The binder covers a surface of a gammaproteobacterial pyridoxamine 5'-phosphate oxidase family protein where helices, strands and loops come together, including the target's C-terminal tail.

The target's sequence is: MMNEDVKKSIKESVLCWLATSNENGEPNVSPKEIFDAYDDNSLLIANVASPNSVNNINKNKHVCISFVDIFKQKGYKLKGVAEVVTPEEKSFVHLLKELKHLSGDNYPIKSIIKIEVNSVAPIIAPSYWLFPEKTTEKSMIEQSLSTYRVKK

The starting binder, a 66-residue miniprotein, is: MSDKELFEKVRRGEIPEDLDPAAQASYRRLAEKGLKVYPDLEVEDDIGAKIIFAAMGVPNSAFDFD

Structure prediction before any mutation:
């Protein structure tokens, strides 16, 4: 499900946004910093302090994850089914190894949200398809520099 | 220290040691993941720094704020 471009975007993104919903479909969305592709079909997210996300997943496994390069204004939206892997499970240690390089000596990881990805869609700023003759990654980066008060 | 000064230190990989450990880790991830993609990035002022911190990283210690 995830090609090399998607996996590269995951690696380069500081934040992803995890959307969950309860059994009645009421949404929750929150940022996550510790995440990585496990393989071509799976994403791991560390649960450090995400009780609402975990409670929702336990009652409704369907999730959506997004991440965006704020300069190119491109990214991805992933959909899938999630499970919460706790330290009591044998697989926890193997999954934790994949996140260790990101977590450092910060807060303990309470559990790992493992997502089987079944849908990948691009997130693309409308300028790319509204003004295709004018819009490039370079022009979007240049525009974003001005908007964000930054320079190269 | 101003937000611009903090950004410049973080971009160089100089994470202030007086921050709590979670904040240090967050700024380190910002430097190593996000800012590495744009290695010559400079902010114009404190507002620019605040925009980058908010947009590319979590500005507080509640990284899994839920």
């Amino acid at each position: 499900m995830m090609n090399e471009d998607v996996k590269k975007s995951i690696k380069e993104s500081v934040l992803c946004w995890l959307a969950t919903s309860n059994e009645n479909g009421e949404p929750n969305v929150s940022p996550k910093e510790i995440f990585d592709a496990y393989d071509d079909n799976s994403l791991l997210i560390a649960n450090v302090a995400s009780p609402n996300s975990v409670n929702n997943i336990n009652k409704n496994k369907h999730v959506c994850i997004s991440f965006v390069d704020i300069f190119k204004q491109k990214g991805y939206k992933l959909k899938g089914v999630a499970e919460v892997v706790t330290p009591e499970e044998k697989s926890f240690v193997h999954l934790l190894k994949e996140l260790k390089h990101l977590s450092g000596d910060n807060y303990p990881i309470k559990s790992i949200i493992k997502i089987e990805v079944n849908s990948v869609a691009p997130i693309i700023a409308p300028s790319y398809w509204l003004f295709p003759e004018k819009t490039t990654e370079k022009s979007m980066i240049e525009q974003s520099l001005s908007t964000y008060r930054v320079k190269k | 220290m101003s937000d611009k000064e903090l950004f410049e230190k973080v971009r160089r990989g100089e994470i202030p040691e007086d921050l709590d450990p979670a904040a240090q880790a967050s700024y380190r991830r910002l430097a190593e993941k996000g800012l590495k993609v744009y290695p010559d990035l400079e902010v114009e002022d404190d507002i620019g720094a605040k925009i980058i911190f908010a947009a590319m990283g979590v500005p507080n210690s509640a990284f899994d704020f839920d």

Every structure and effect on binding here is a computed estimate, not a measurement. Each step alters the working design, the best so far. Mutated residues are always the binder's, and the partners they touch are the target's.

Binder E44 pairs backbones with target R149, I51 rests against Y148, and D66 forms a salt bridge with K32 and hydrogen bonds with S30, N52 and S53. Does E44→Q/I51→Y/D66→T help or hurt predicted binding?

It hurts. The variant has no reliable placement on the target. Losing the charge that meets target K32 is one possible cause.

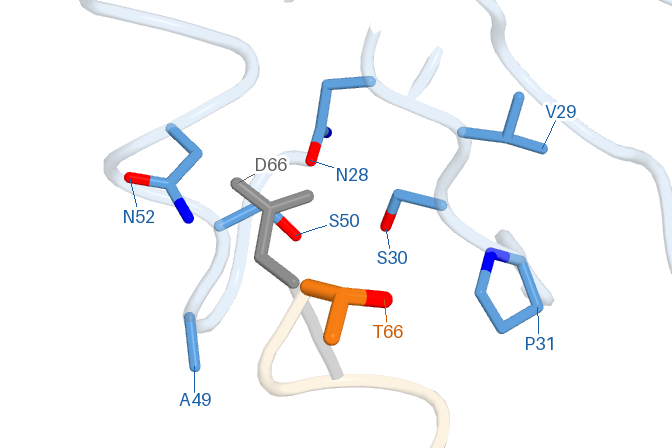
D66→T near target S30 and N52, with the old side chain gray, the new one orange and the target blue. Here and below, any dashes link polar atoms that lie close in one sampled model; the discussion ignores those that don't recur across predictions.

V43 lies against target V150, while G57 grazes V14 and D64 grazes A49. Is V43→Y/G57→W/D64→L likely to gain or lose affinity?

It is likely to lose a great deal, and its position becomes uncertain. The added bulk may crowd the interface.

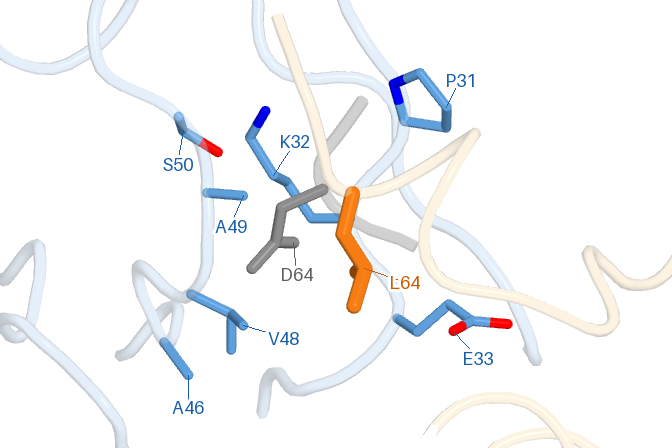
D64→L near target P31, E33 and A49.

M56 touches target I70 and F71, and D66 sits in its polar site. Which way does predicted binding move with M56→L/D66→N?

Downward. Binder L56 keeps only I70, and N66 makes no lasting contact. Asparagine has nearly the shape of aspartate, which suggests that the site needs the charge.

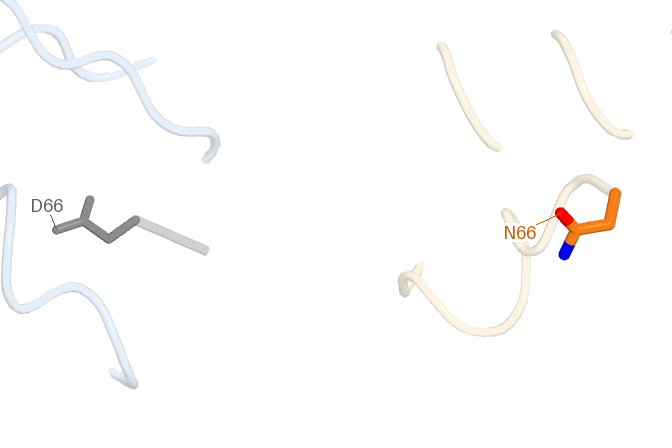
D66→N, with the old binder laid onto the new pose.

L30 brushes target V14, and F65 brushes S30, P31 and K32. True or false: L30→D/F65→L is predicted to favor binding?

False; it strongly disfavors it, leaving no dependable pose. Aspartate may suit neither the binder's helix nor the nonpolar target V14.

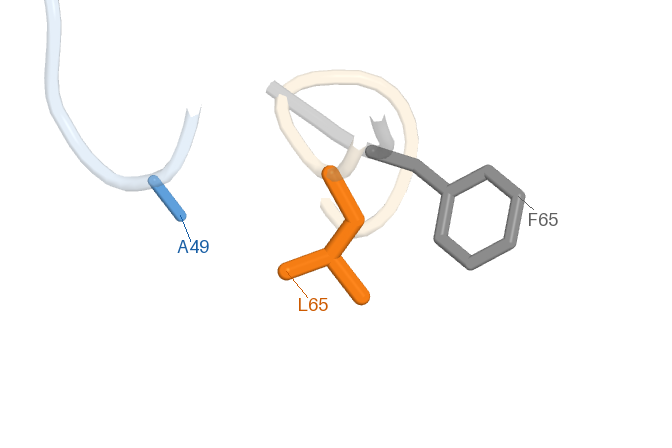
F65→L near target A49.

S26 hydrogen-bonds to target E33, A55 lightly touches L15 and I70, and D66 bridges to K32. True or false: S26→I/A55→D/D66→E weakens predicted binding?

True, by a wide margin, and the binder finds no settled position. Glutamate keeps the charge at 66 but may reach too far, while binder D55 brings a charge toward nonpolar neighbors.

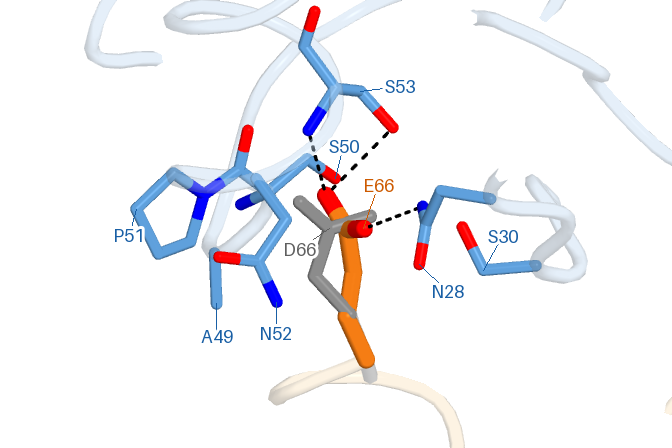
D66→E near target S30, N52 and S53.

R29 forms a salt bridge with target E33 and a hydrogen bond to the L102 backbone; F65 grazes S30. Is R29→K/F65→R expected to help or hurt?

It hurts. Binder K29 reaches the E33 backbone but loses the salt bridge and L102, and R65 only skims the surface. Arginine's broad tip at 29 probably spans both partners better.

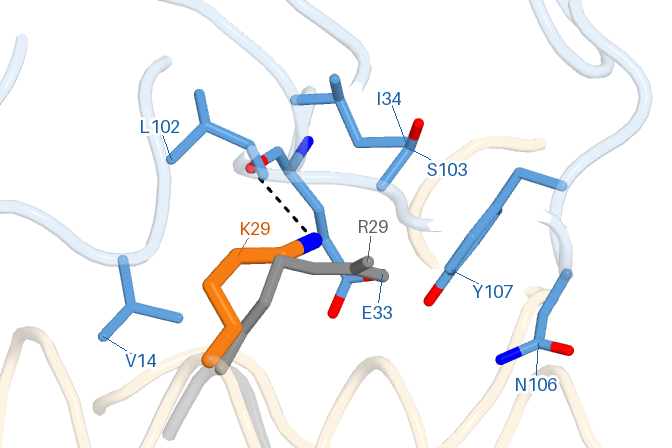
R29→K near target E33 and L102.

L30 brushes target V14, K33 lies along K11 and L102 and bonds to the S13 backbone, and V58 touches L15 and E33. Should L30→Q/K33→Y/V58→I gain or lose affinity?

A large loss is predicted, with no clear pose. A rigid ring may be unable to follow lysine's path to target S13.

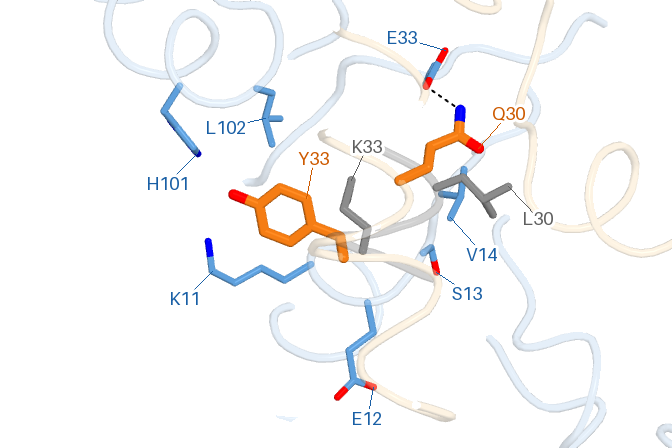
K33→Y and L30→Q near target S13, V14 and L102.

G57 skims target V14, L15 and E33, and F63 skims P31. Where does predicted binding go with G57→R/F63→R?

Upward, and this becomes the working design. Binder R57 only grazes V14 and E33, and R63 has no stable partner, so direct contacts do not explain the gain. Added positive charge near the acidic target E33 might contribute.

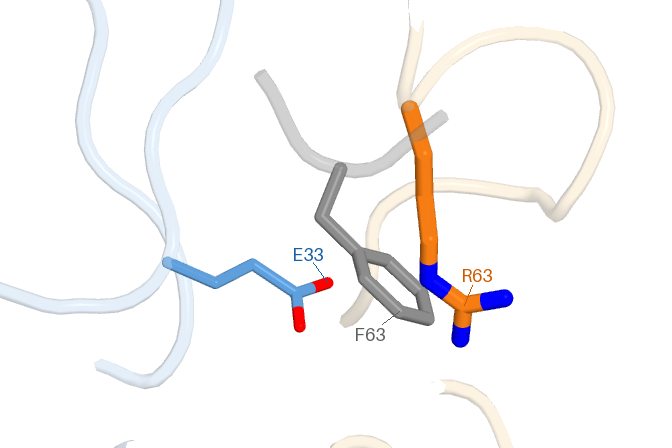
F63→R near target E33.

V43 touches target V150, V58 now lies against P31 and E33, and D66 holds its polar network. True or false: V43→I/V58→F/D66→N should favor binding?

False; predicted binding falls sharply. Binder I43 keeps V150 and F58 reaches L15 and W17, but N66 retains only a backbone hydrogen bond to N52. The extra nonpolar contact apparently cannot replace the lost network.

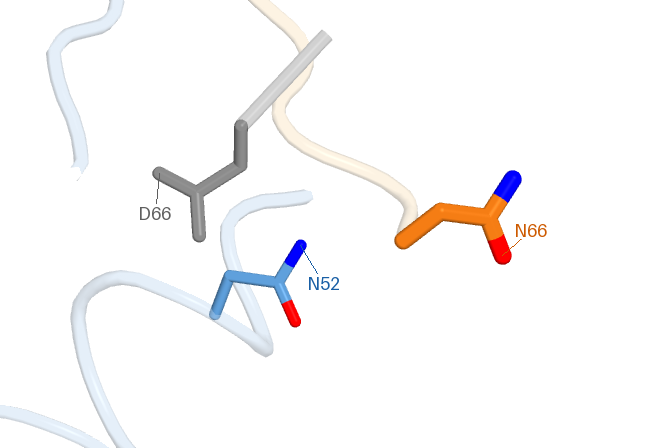
D66→N near target N52, with the old binder laid onto the new pose.

D45 forms a salt bridge with target R149, and D64 grazes A49. True or false: D45→F/D64→V makes a weaker binder in the model?

True, much weaker, with no trustworthy pose. Phenylalanine cannot supply the countercharge to target R149, a plausible cause.

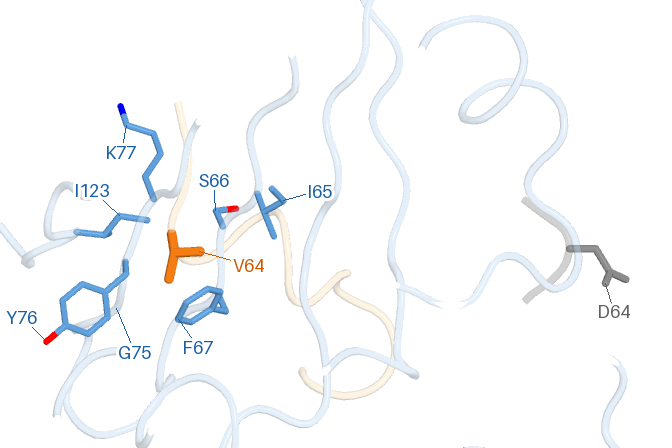
D64→V, laid onto the earlier design's pose, with target F67, Y76 and K77.

K33 bonds to the backbone of target S13, Y38 hydrogen-bonds to D69 and rests on F71 and I141, and I51 touches Y148 and R149. Does K33→Y/Y38→M/I51→D help or hurt the prediction?

It hurts badly, and the placement is unresolved. Each mutation gives up a hydrogen bond donor or nonpolar packing, so blame cannot be assigned.

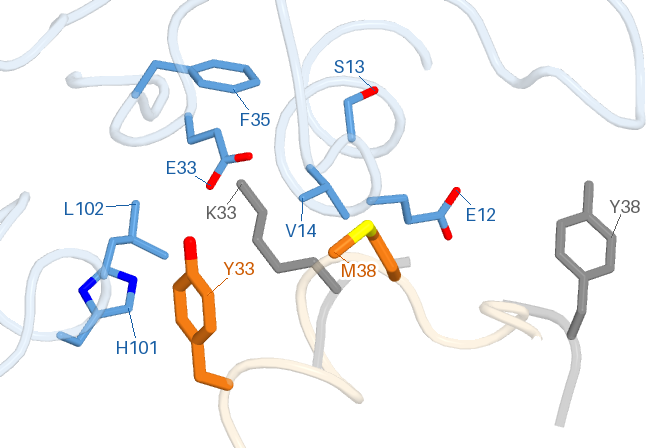
K33→Y and Y38→M, laid onto the earlier design's pose, with target E12, S13 and L102.

Y38 spans target D69, F71 and I141, while D66 engages S30, K32 and S53. Is affinity likely to rise or fall with Y38→A/D66→S?

It is likely to fall steeply. Binder A38 holds nothing consistently, and S66 makes just a backbone hydrogen bond to S50. Both side chains seem too small to reach the former partners.

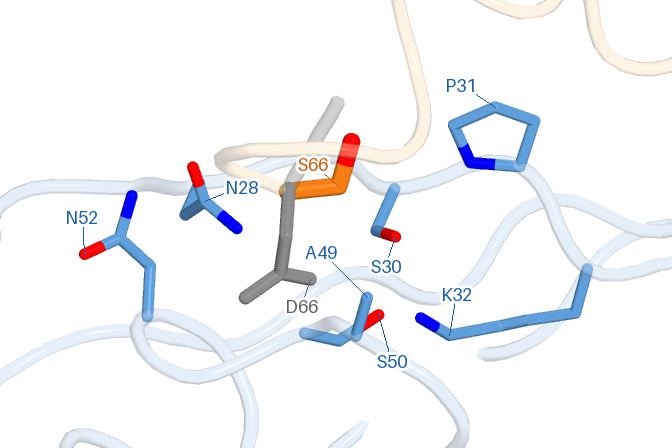
D66→S near target S30, K32 and S50.

S26 hydrogen-bonds to target E33, as does the backbone of V58, and Y38 bonds to D69. In which direction does S26→N/Y38→R/V58→N shift predicted binding?

Far downward, without a convincing pose. Arginine could pair with target D69 in principle, but may fit F71 and I141 poorly.

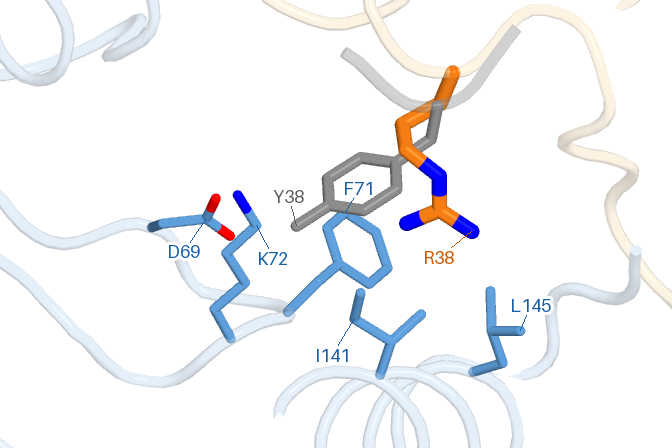
Y38→R near target D69, F71 and I141.

Y38 offers its hydroxyl to target D69, and E42 pairs backbones with K151. True or false: the model favors Y38→F/E42→K?

False; it predicts weaker binding. Binder K42 keeps the backbone pairing, and F38 keeps F71 and I141 and adds K152, but loses D69. The hydroxyl probably matters alongside the ring.

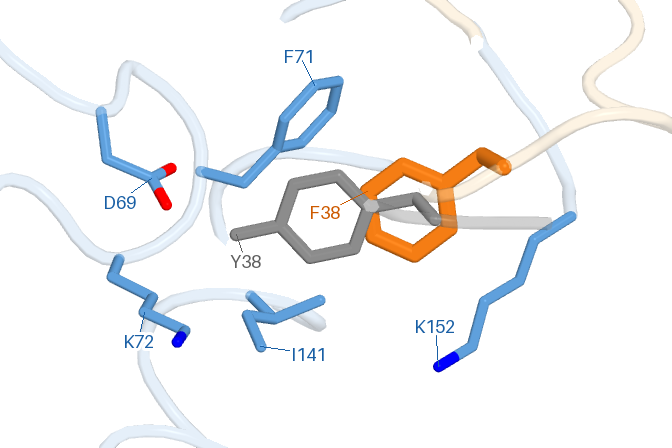
Y38→F near target D69, F71 and K152.

L41 rests on target F71 and V150, and F65 grazes S30. True or false: L41→F/F65→N is expected to weaken binding?

False; predicted binding strengthens, and both mutations are kept. Binder F41 adds I141, L145 and K152 to its partners, although V43 slips from V150 and N65 remains peripheral. The ring plausibly fills this nonpolar patch better than leucine.

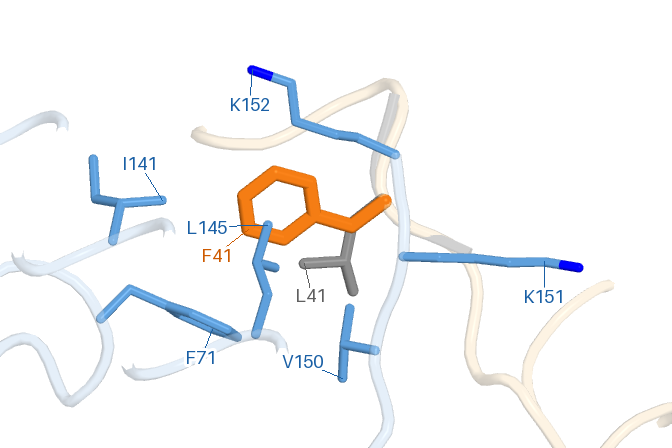
L41→F near target F71, I141, L145 and V150.

D40 skims target K151 and K152, E44 pairs with R149, and D66 bridges to K32. Does D40→L/E44→K/D66→V help or hurt modelled binding?

It hurts severely, and no pose is well defined. Acids facing basic target residues are removed, and valine cannot reproduce the side-chain bonds of D66.

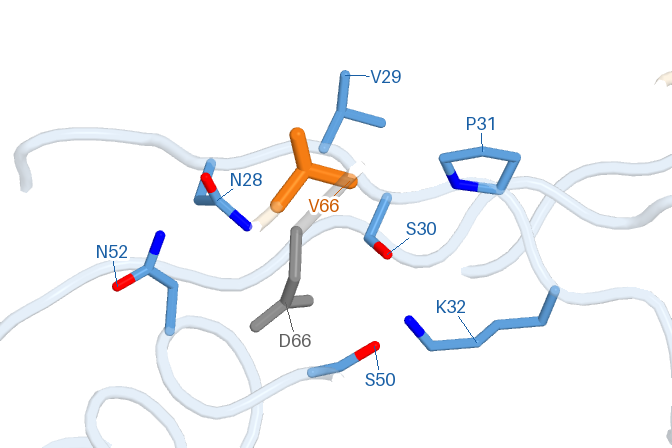
D66→V near target S30, K32 and N52.

L30 brushes target V14, while E42 and E44 pair backbones with K151 and R149. Is L30→V/E42→R/E44→T likely to gain or lose affinity?

It is likely to gain, and it becomes the working design. Binder V30 still brushes V14 and R42 keeps its pairing. T44 adds a hydrogen bond to the R149 backbone and touches K151. Threonine suits an extended chain and may steady the pairing, though its share of the gain is not isolated.

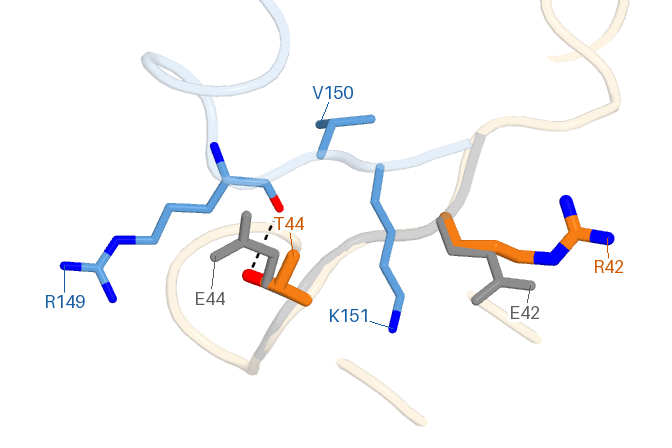
E44→T and E42→R beside target R149, V150 and K151.

G48 lies close to target Y148 and R149, and M56 now rests on V14. Which way does G48→V/M56→L send predicted binding?

Sharply downward, with no credible pose. There may be no room for a branched side chain where the binder's helix passes target Y148.

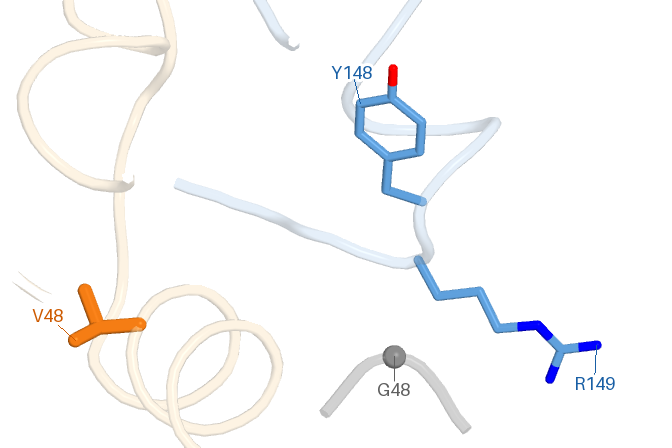
G48→V, laid onto the earlier design's pose, near target Y148 and R149.

S2 has no regular partner, and V43 now only grazes target R149, V150 and K151. True or false: S2→E/V43→I would favor binding in the model?

False; it disfavors binding heavily. The contacts at both positions are essentially unchanged and offer no explanation.

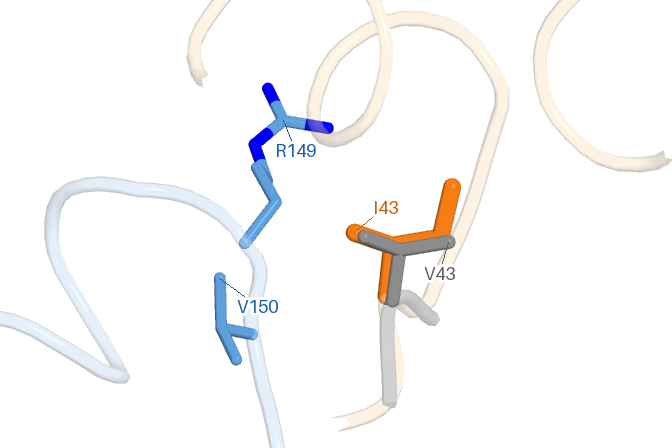
V43→I near target R149 and V150.

The best design overall carries L30→V/L41→F/E42→R/E44→T/G57→R/F63→R/F65→N. It is predicted to bind far better than the start, with a confidently modelled interface.

Its sequence is: MSDKELFEKVRRGEIPEDLDPAAQASYRRVAEKGLKVYPDFRVTDDIGAKIIFAAMRVPNSARDND

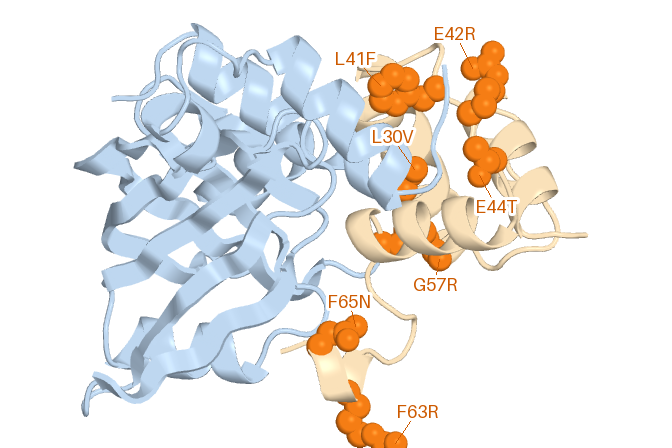
The final complex, with the target pale blue, the binder pale orange and the changed side chains as orange spheres.

The predictions favor a binder that holds several separate sites, though mutations always came in groups and individual roles are inferred. At its C-terminus, it should keep D66, a short acid among target S30, K32, N52 and S53; every variant replacing it fared worse. Around target F71, aromatic side chains are favored: Y38, whose hydroxyl reaches D69, and F41, which extends to L145 and V150.

Along the target's tail, the favored binder pairs backbones through R42 and T44, offers D45 to R149, and sets the nonpolar I51 and I52 against Y148. From its second helix, R29 reaches target E33 and L102, and the flexible K33 reaches S13. Polar or basic residues are accommodated at binder positions 57, 63 and 65, on the rim.

The predictions argue against stripping the acids from binder positions 45 and 66, removing the ring or hydroxyl at 38, adding bulk at 33, 43 or 48, and placing acids at the nonpolar positions 30, 51 and 55.